The target is a DUF4183 domain-containing protein.

Target sequence: MAIIKPFLASRRFAATLSAGTGTGAAFAVAATSFTNDTGAAATAFPSSFAYYNLYINGVLQTGDTSTITTTNVTIPGGDALDGATPILIEFVIT

Starting nanobody, numbered sequentially along the chain: QVQLQESGGGLVQAGGSLRLSCAASGRTFSIANMGWFRQAPGKEREFVAAVDWRSGITYNADSVKGRFTISRDNAKNTVSLQMNSLKPEDTAVYYCAAEEPIRRSGPLFQYWGQGTQVTVSS

Predicted starting complex, target first:
Amino acid sequence: MAIIKPFLASRRFAATLSAGTGTGAAFAVAATSFTNDTGAAATAFPSSFAYYNLYINGVLQTGDTSTITTTNVTIPGGDALDGATPILIEFVIT
Amino acid sequence: QVQLQESGGGLVQAGGSLRLSCAASGRTFSIANMGWFRQAPGKEREFVAAVDWRSGITYNADSVKGRFTISRDNAKNTVSLQMNSLKPEDTAVYYCAAEEPIRRSGPLFQYWGQGTQVTVSS
């Protein structure tokens, strides 16, 4: 009987809310506005992952506070927060 | 649910052009992005291009920048991929894909077409 260890990897993307566009429920930050783990500008978010974690000013957000596509993260109400507020998205990849 | 149908694939000589089209039908009102992936024999499926359905902003993989142009027609719920300056390396099955925004877990592109073959001969 063989036991296979689970594989997990992390992909992280960093930006500030000043990079966002839109207002209210439509407020979103484009994936291309994030810096990835290599320090380079991202081109897209991973299209497959187990889950993502969004941190706003270092505080982990519950899943109901954002939605995500390969090209942006939507954060309703983020336009009311200070633009220098850092955000981080961690994708957990299996 | 959303159904996607590709058209426009075929055989073309290197340096040539081809235009792929993809029609979306069904419950299309929640689609955020539509785009194209491709898979060459023995390789993993790779992202080619996508367009944000509402804003029209486009995203291209580095390997096709300057050669491929994605465009949308919201009235017809279609997306097209204009492929210019084709190379043998572009030979693959091309898949139309669509995504809705998600909370928590993936995959992001949830809807897929059956694929259309593009073959670029030298």
């Amino acid at each position: 009987m063989a036991i296979i260890k689970p594989f997990l990897a992390s992909r992280r993307f960093a930006a500030t809310l000043s990079a966002g566009t839109g207002t209210g429920a439509a407020f979103a930050v484009a994936a291309t506005s994030f810096t990835n783990d290599t320090g380079a500008a991202a081109t897209a978010f991973p299209s497959s992952f187990a889950y993502y974690n969004l941190y706003i000013n270092g505080v982990l957000q519950t899943g109901d506070t954002s939605t995500i596509t390969t090209t942006n993260v939507t954060i309703p109400g983020g336009d009311a927060l200070d633009g220098a507020t850092p955000i981080l998205i961690e994708f957990v990849i299996t | 649910q959303v159904q996607l149908q590709e058209s426009g694939g075929g055989l073309v000589q290197a340096g040539g052009s081809l235009r792929l089209s993809c029609a979306a039908s069904g419950r299309t009102f929640s689609i955020a992005n539509m785009g194209w992936f491709r898979q060459a024999p023995g390789k993993e499926r790779e992202f080619v291009a996508a367009v944000d359905w509402r804003s029209g902003i486009t995203y291209n993989a580095d390997s096709v920048k300057g050669r491929f142009t994605i465009s949308r027609d919201n009235a017809k719920n279609t997306v097209s991929l204009q492929m210019n300056s084709l190379k043998p390396e572009d030979t693959a099955v091309y898949y139309c894909a669509a995504e809705e925004p998600i909370r928590r877990s993936g995959p992001l592109f949830q809807y897929w077409g059956q694929g259309t073959q593009v073959t670029v001969s030298s």

All structures and binding effects described here were computed, and none was measured.

The first round assessed R104F in the nanobody's CDR3, and the variant was predicted to outperform the starting design. With arginine there, the model had found no reliable way to dock the binder. F104 lay against the target's Y51, while its backbone hydrogen-bonded to the target's Y52. An aromatic ring probably suited the neighbouring tyrosine better than a flexible, charged side chain, helping the loop settle beside that strand. This variant became the current lead.

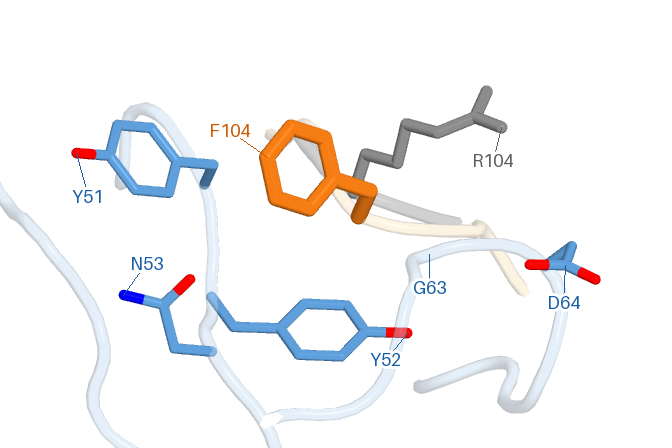
R104F near the target's Y51, Y52 and G63, with the old side chain gray, the new one orange and target residues blue. Here and below, any dashes link polar atoms that lie close in one sampled model; some don't hold up in repeat predictions, and the text doesn't count them.

Making R103G next door sent predicted binding sharply down. The binder's R103 had rested on the target's D64 and T67 and hydrogen-bonded to the backbone of D64 and S66. With glycine, the complex could no longer be placed with confidence. Removing that long, positive side chain from beside an aspartate, and loosening the loop as well, was the likely cost. Arginine stayed.

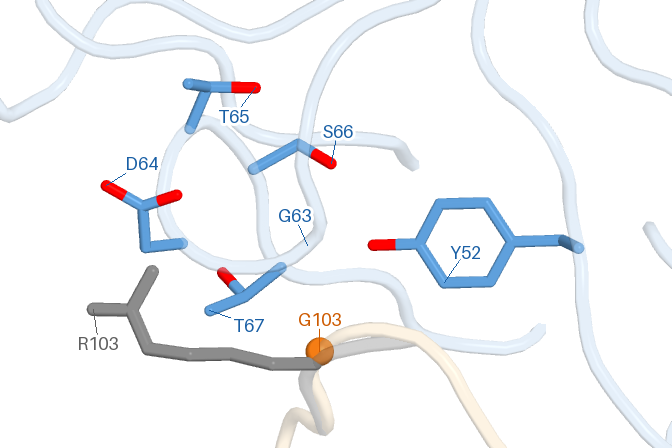
R103G beside the target's D64, S66 and T67.

P101I, also in CDR3, appeared to impair modelled binding severely. The proline had sat against the target's T69, and the isoleucine variant had no dependable docking. Isoleucine is also nonpolar, so the loss may have had more to do with the ring's compact shape or its restraint on the backbone. The swap was dropped.

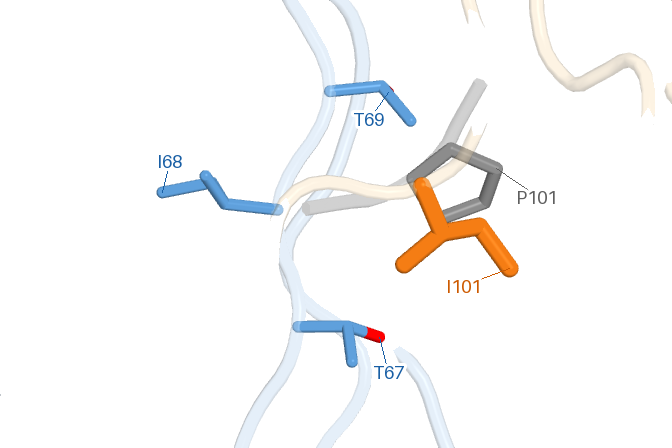
P101I with the target's T67, I68 and T69.

The next round combined E99R, I102T and F104Y in CDR3, and the binder was predicted to fall far short of the current lead. E99 had touched the target's T69 and T70 and hydrogen-bonded to T70. I102 had contacted the target's F49 and I68, pairing backbones with I68, and F104 had lain against its Y51. No convincing complex remained. A charge reversal and added hydroxyls at nonpolar contacts were all plausible culprits, but they could not be separated, and none was kept.

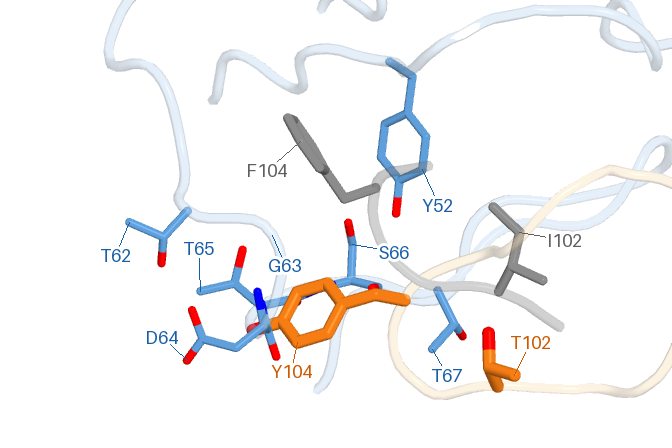
F104Y and I102T, laid onto the earlier design's pose, near the target's Y52, G63, D64 and T67.

With Y59H in CDR2 and G106D in CDR3, expected binding dropped steeply. Y59 had leaned on the target's T71, and G106 had made a main-chain hydrogen bond with the target's A50. The double variant's placement was uncertain. Glycine may have allowed a close backbone approach that aspartate hindered, though this round could not assign blame. Both swaps were discarded.

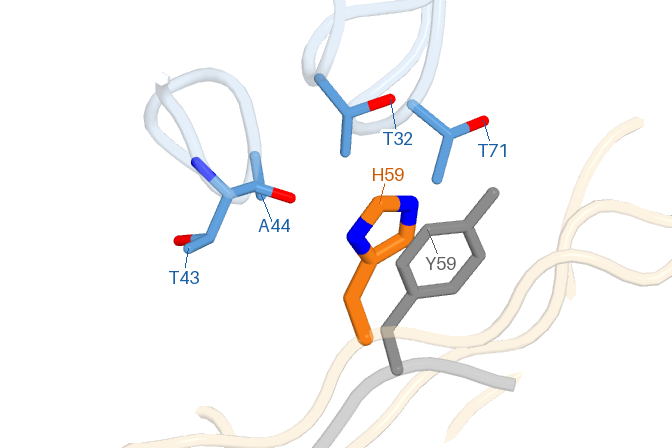
Y59H among the target's T32, T43, A44 and T71.

E100R in CDR3 appeared to weaken predicted binding. The glutamate had only grazed the target's I68, yet the arginine variant did not dock reliably. So faint a contact did not explain the result, and the glutamate was retained.

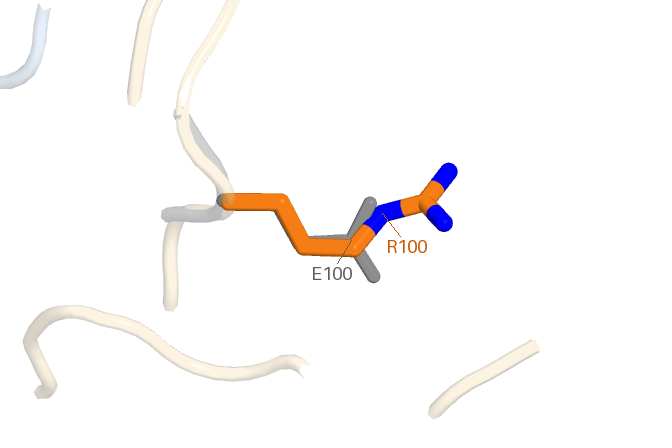
E100R, with no target residue close enough to be drawn.

Tested together, Y59F and S105A gave a binder predicted to perform much like the current lead. F59 kept the contact with the target's T71 and added one with T32. In CDR3, A105 skimmed the target's F49, A50 and Y51 just as the serine had. Neither of the binder's lost hydroxyls seemed important, and the current lead was unchanged.

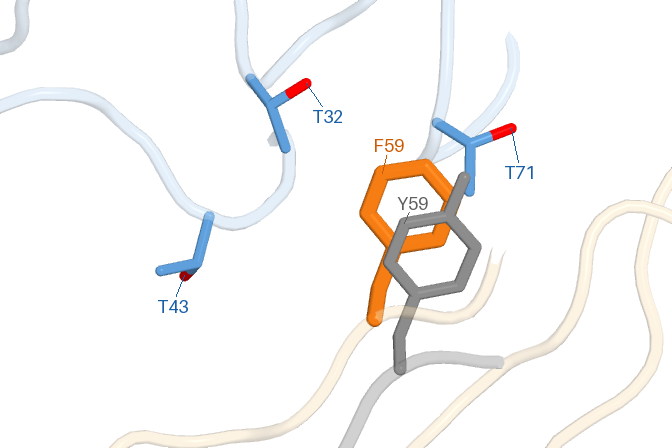
Y59F with the target's T32, T43 and T71.

When D52E was made in CDR2, computed binding went up. The aspartate had scarcely reached the target's T71, whereas the glutamate lay against it and formed a hydrogen bond. The charge was the same, so the extra methylene probably brought the carboxylate within range of the threonine. E52 was carried forward in the new lead.

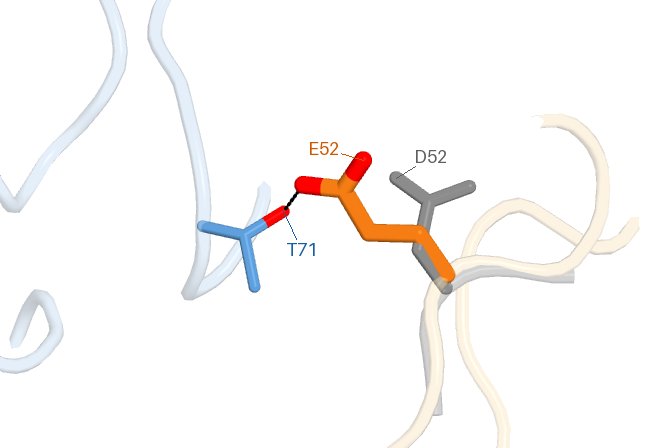
D52E next to the target's T71.

Y59R appeared to have little effect on predicted binding. The binder's residue 59 gave up the target's T71 and rested on A44 instead. Since phenylalanine had also been tolerated, this CDR2 position seemed fairly permissive, which cast more suspicion on G106D in the earlier pair. The tyrosine stayed.

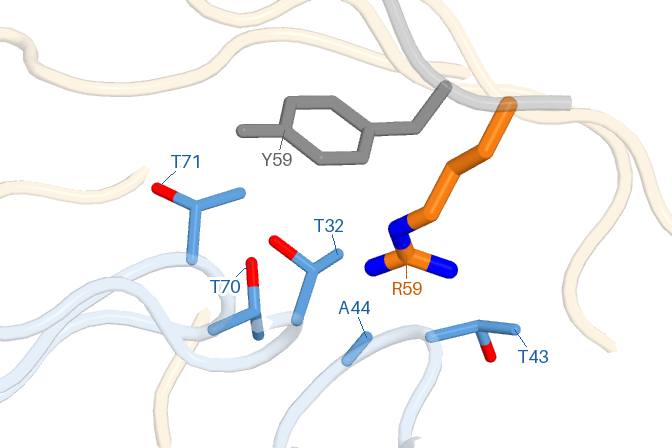
Y59R near the target's T32, A44 and T71.

A round with R103K, S105Y and F109Y, all in CDR3, gave a binder predicted to outperform the current lead by a wide margin. K103 lay along the target's D64 and T67 but lacked the arginine's hydrogen bonds to the target backbone. Y105 still only brushed the target's F49, A50 and Y51, and Y109 met its T70 as the phenylalanine had. Elsewhere, the binder's I102 gained contact with the target's Y52, while the binder's E52 no longer pressed against T71. These modest shifts did not account for so large a gain, and no single swap could be credited. All three went into the new lead.

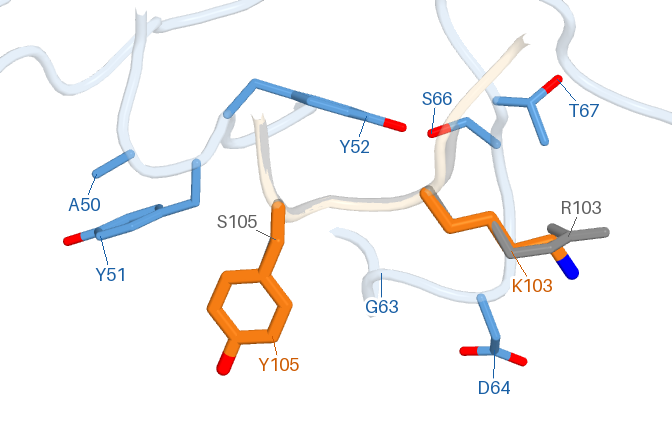
R103K and S105Y with the target's A50, Y51, D64 and T67.

Introducing G106V lowered modelled binding drastically. The glycine's backbone had been hydrogen-bonded to that of the target's A50, and with valine there was no trustworthy pose. Here the position was changed alone, and the result agreed with the round containing G106D. A side chain probably either crowded the target strand or disfavoured the backbone conformation the loop needed. Glycine was kept.

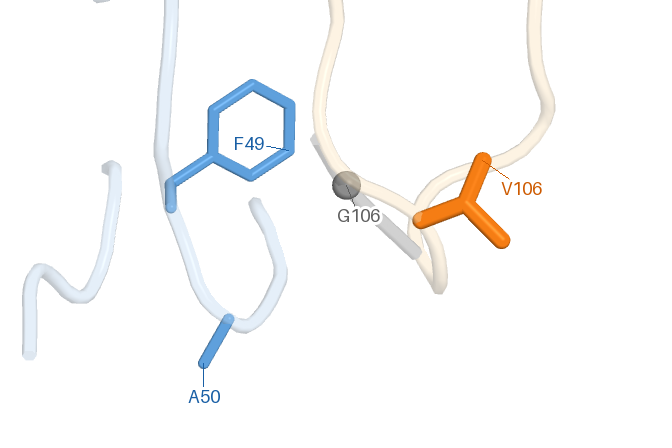
G106V beside the target's F49 and A50.

N33K in CDR1 appeared to do great harm to predicted binding. The asparagine had hydrogen-bonded to the target's T71, and the lysine variant could not be docked with any certainty. A short, neutral amide presumably fitted there in a way that a long, charged chain could not. The swap was not adopted.

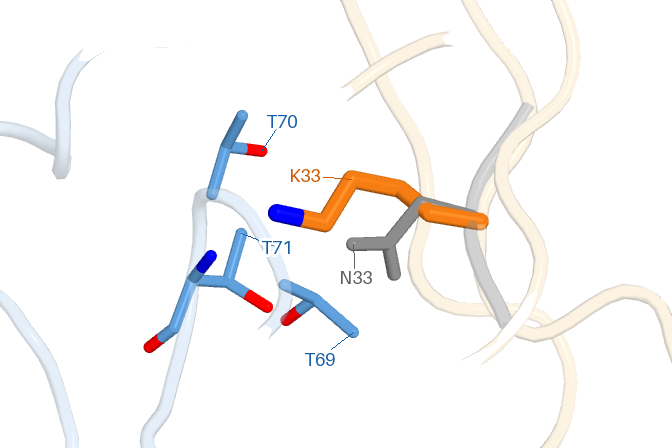
N33K, laid onto the earlier design's pose, near the target's T69, T70 and T71.

P101L was assessed next and was predicted to perform far below the current lead. As with isoleucine, replacing the proline that rested on the target's T69 left no well-defined complex. That both aliphatic replacements fared so poorly suggested that the proline's geometry mattered more than hydrophobicity, and it remained in place.

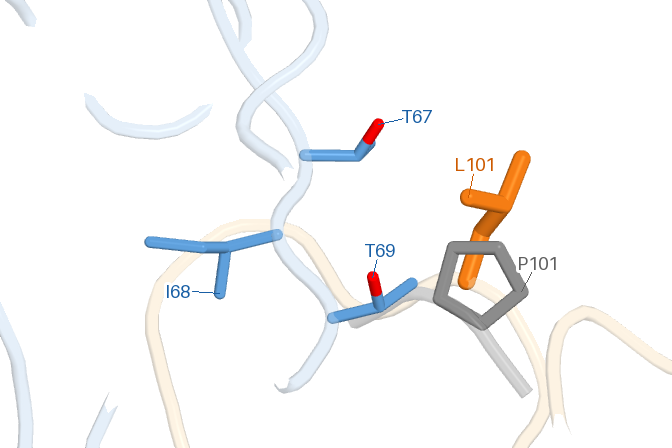
P101L with the target's T67, I68 and T69.

On making E99D, expected binding fell a long way, although the binder still docked. The aspartate kept the hydrogen bond to the backbone of the target's T70, but lost the glutamate's other hydrogen bond to that residue and its close fit against T69 and T70. New contacts from the binder's A32 to the target's T69, and from its E52 to T71, did not compensate. As at binder position 52, reach seemed to matter with the charge held constant. E99 stayed.

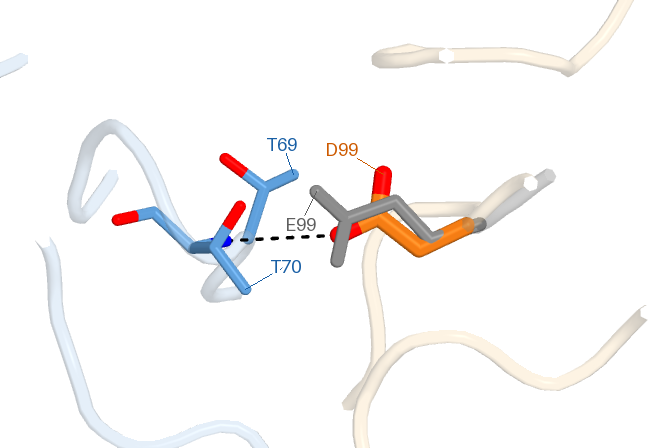
E99D against the target's T69 and T70.

The CDR3 combination of E100D, F104G and Y105L appeared to damage predicted binding badly. E100 and Y105 had touched the target only lightly, but F104 had nestled against the target's Y51, Y52 and G63, with its backbone hydrogen-bonded to Y52. The variant had no credible pose. Losing that ring was the most obvious explanation, though it was not tested alone, and the set was discarded.

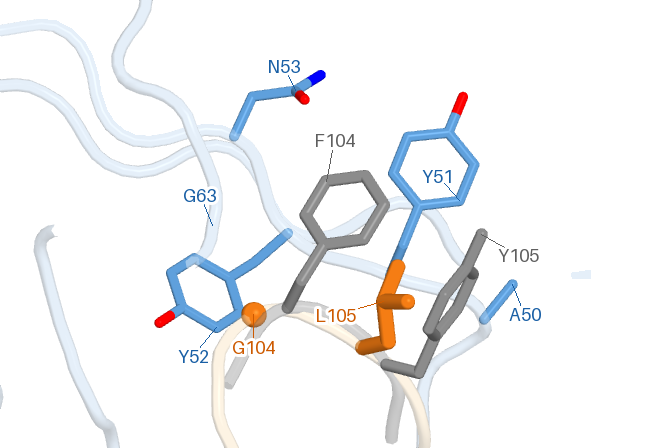
F104G and Y105L near the target's A50, Y51, Y52 and G63.

Assessed as a pair, I102V and K103R produced a binder predicted to outperform the current lead. V102 kept the main-chain hydrogen bond with the target's I68 but lost the isoleucine's side-chain contacts with F49, Y52 and I68. The restored R103 lay against the target's G63 as well as D64 and T67, and hydrogen-bonded to the backbone of D64. The arginine's contacts may have outweighed what the valine gave up, or the smaller residue may have let the loop seat differently. Both swaps were kept.

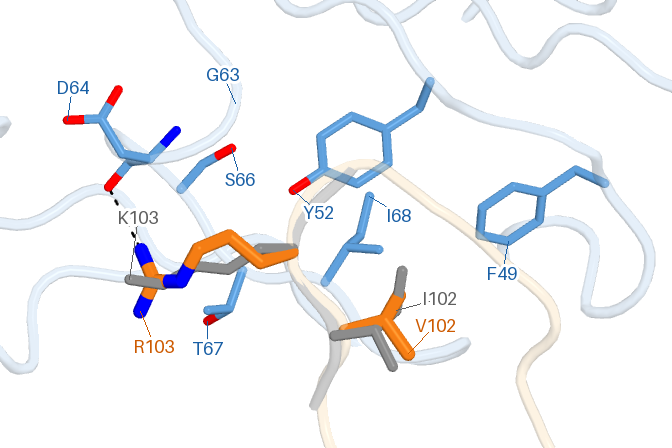
K103R and I102V with the target's F49, Y52, G63, D64, T67 and I68.

That design was the best overall. It differed from the start by D52E, I102V, R104F, S105Y and F109Y, had a confidently modelled interface, and was predicted to bind far better.

Final sequence: QVQLQESGGGLVQAGGSLRLSCAASGRTFSIANMGWFRQAPGKEREFVAAVEWRSGITYNADSVKGRFTISRDNAKNTVSLQMNSLKPEDTAVYYCAAEEPVRFYGPLYQYWGQGTQVTVSS

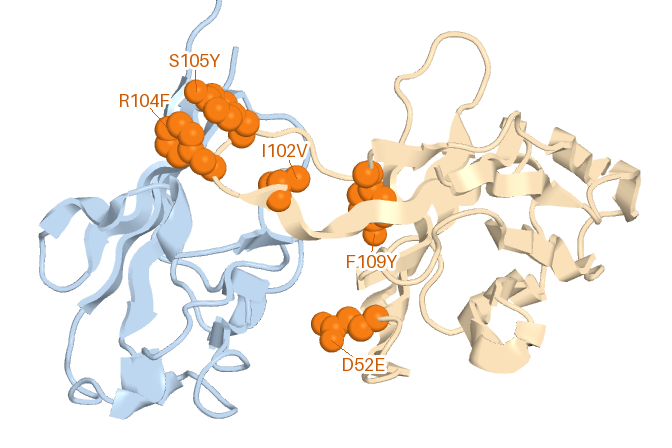
The whole final complex, with the target pale blue, the binder pale orange and the side chains that differ from the start as orange spheres.

For this target, the predictions favored a CDR3 that laid its backbone against the target's main chain, with binder residues 102, 104, 106 and 108 hydrogen-bonding to the target's I68, Y52, A50 and S47, respectively. That loop did best with proline at 101, a branched aliphatic residue at 102, a long basic side chain at 103 beside the target's D64, phenylalanine at 104 against its Y51 and Y52, and glycine at 106. The binder's L108, never varied, covered the target's F49 and I68 through T70, and an aromatic residue at 109 also rested on T70.

The target's run of threonines, T69 to T71, favored polar partners of suitable length: glutamate rather than aspartate at binder positions 52 and 99, and asparagine at 33. Binder positions 59 and 105 looked more forgiving. The predictions argued against shortening E99, putting lysine at 33 or arginine at 100, replacing P101 with a larger aliphatic residue, stripping the side chain from 103 or probably 104, and adding bulk at 106.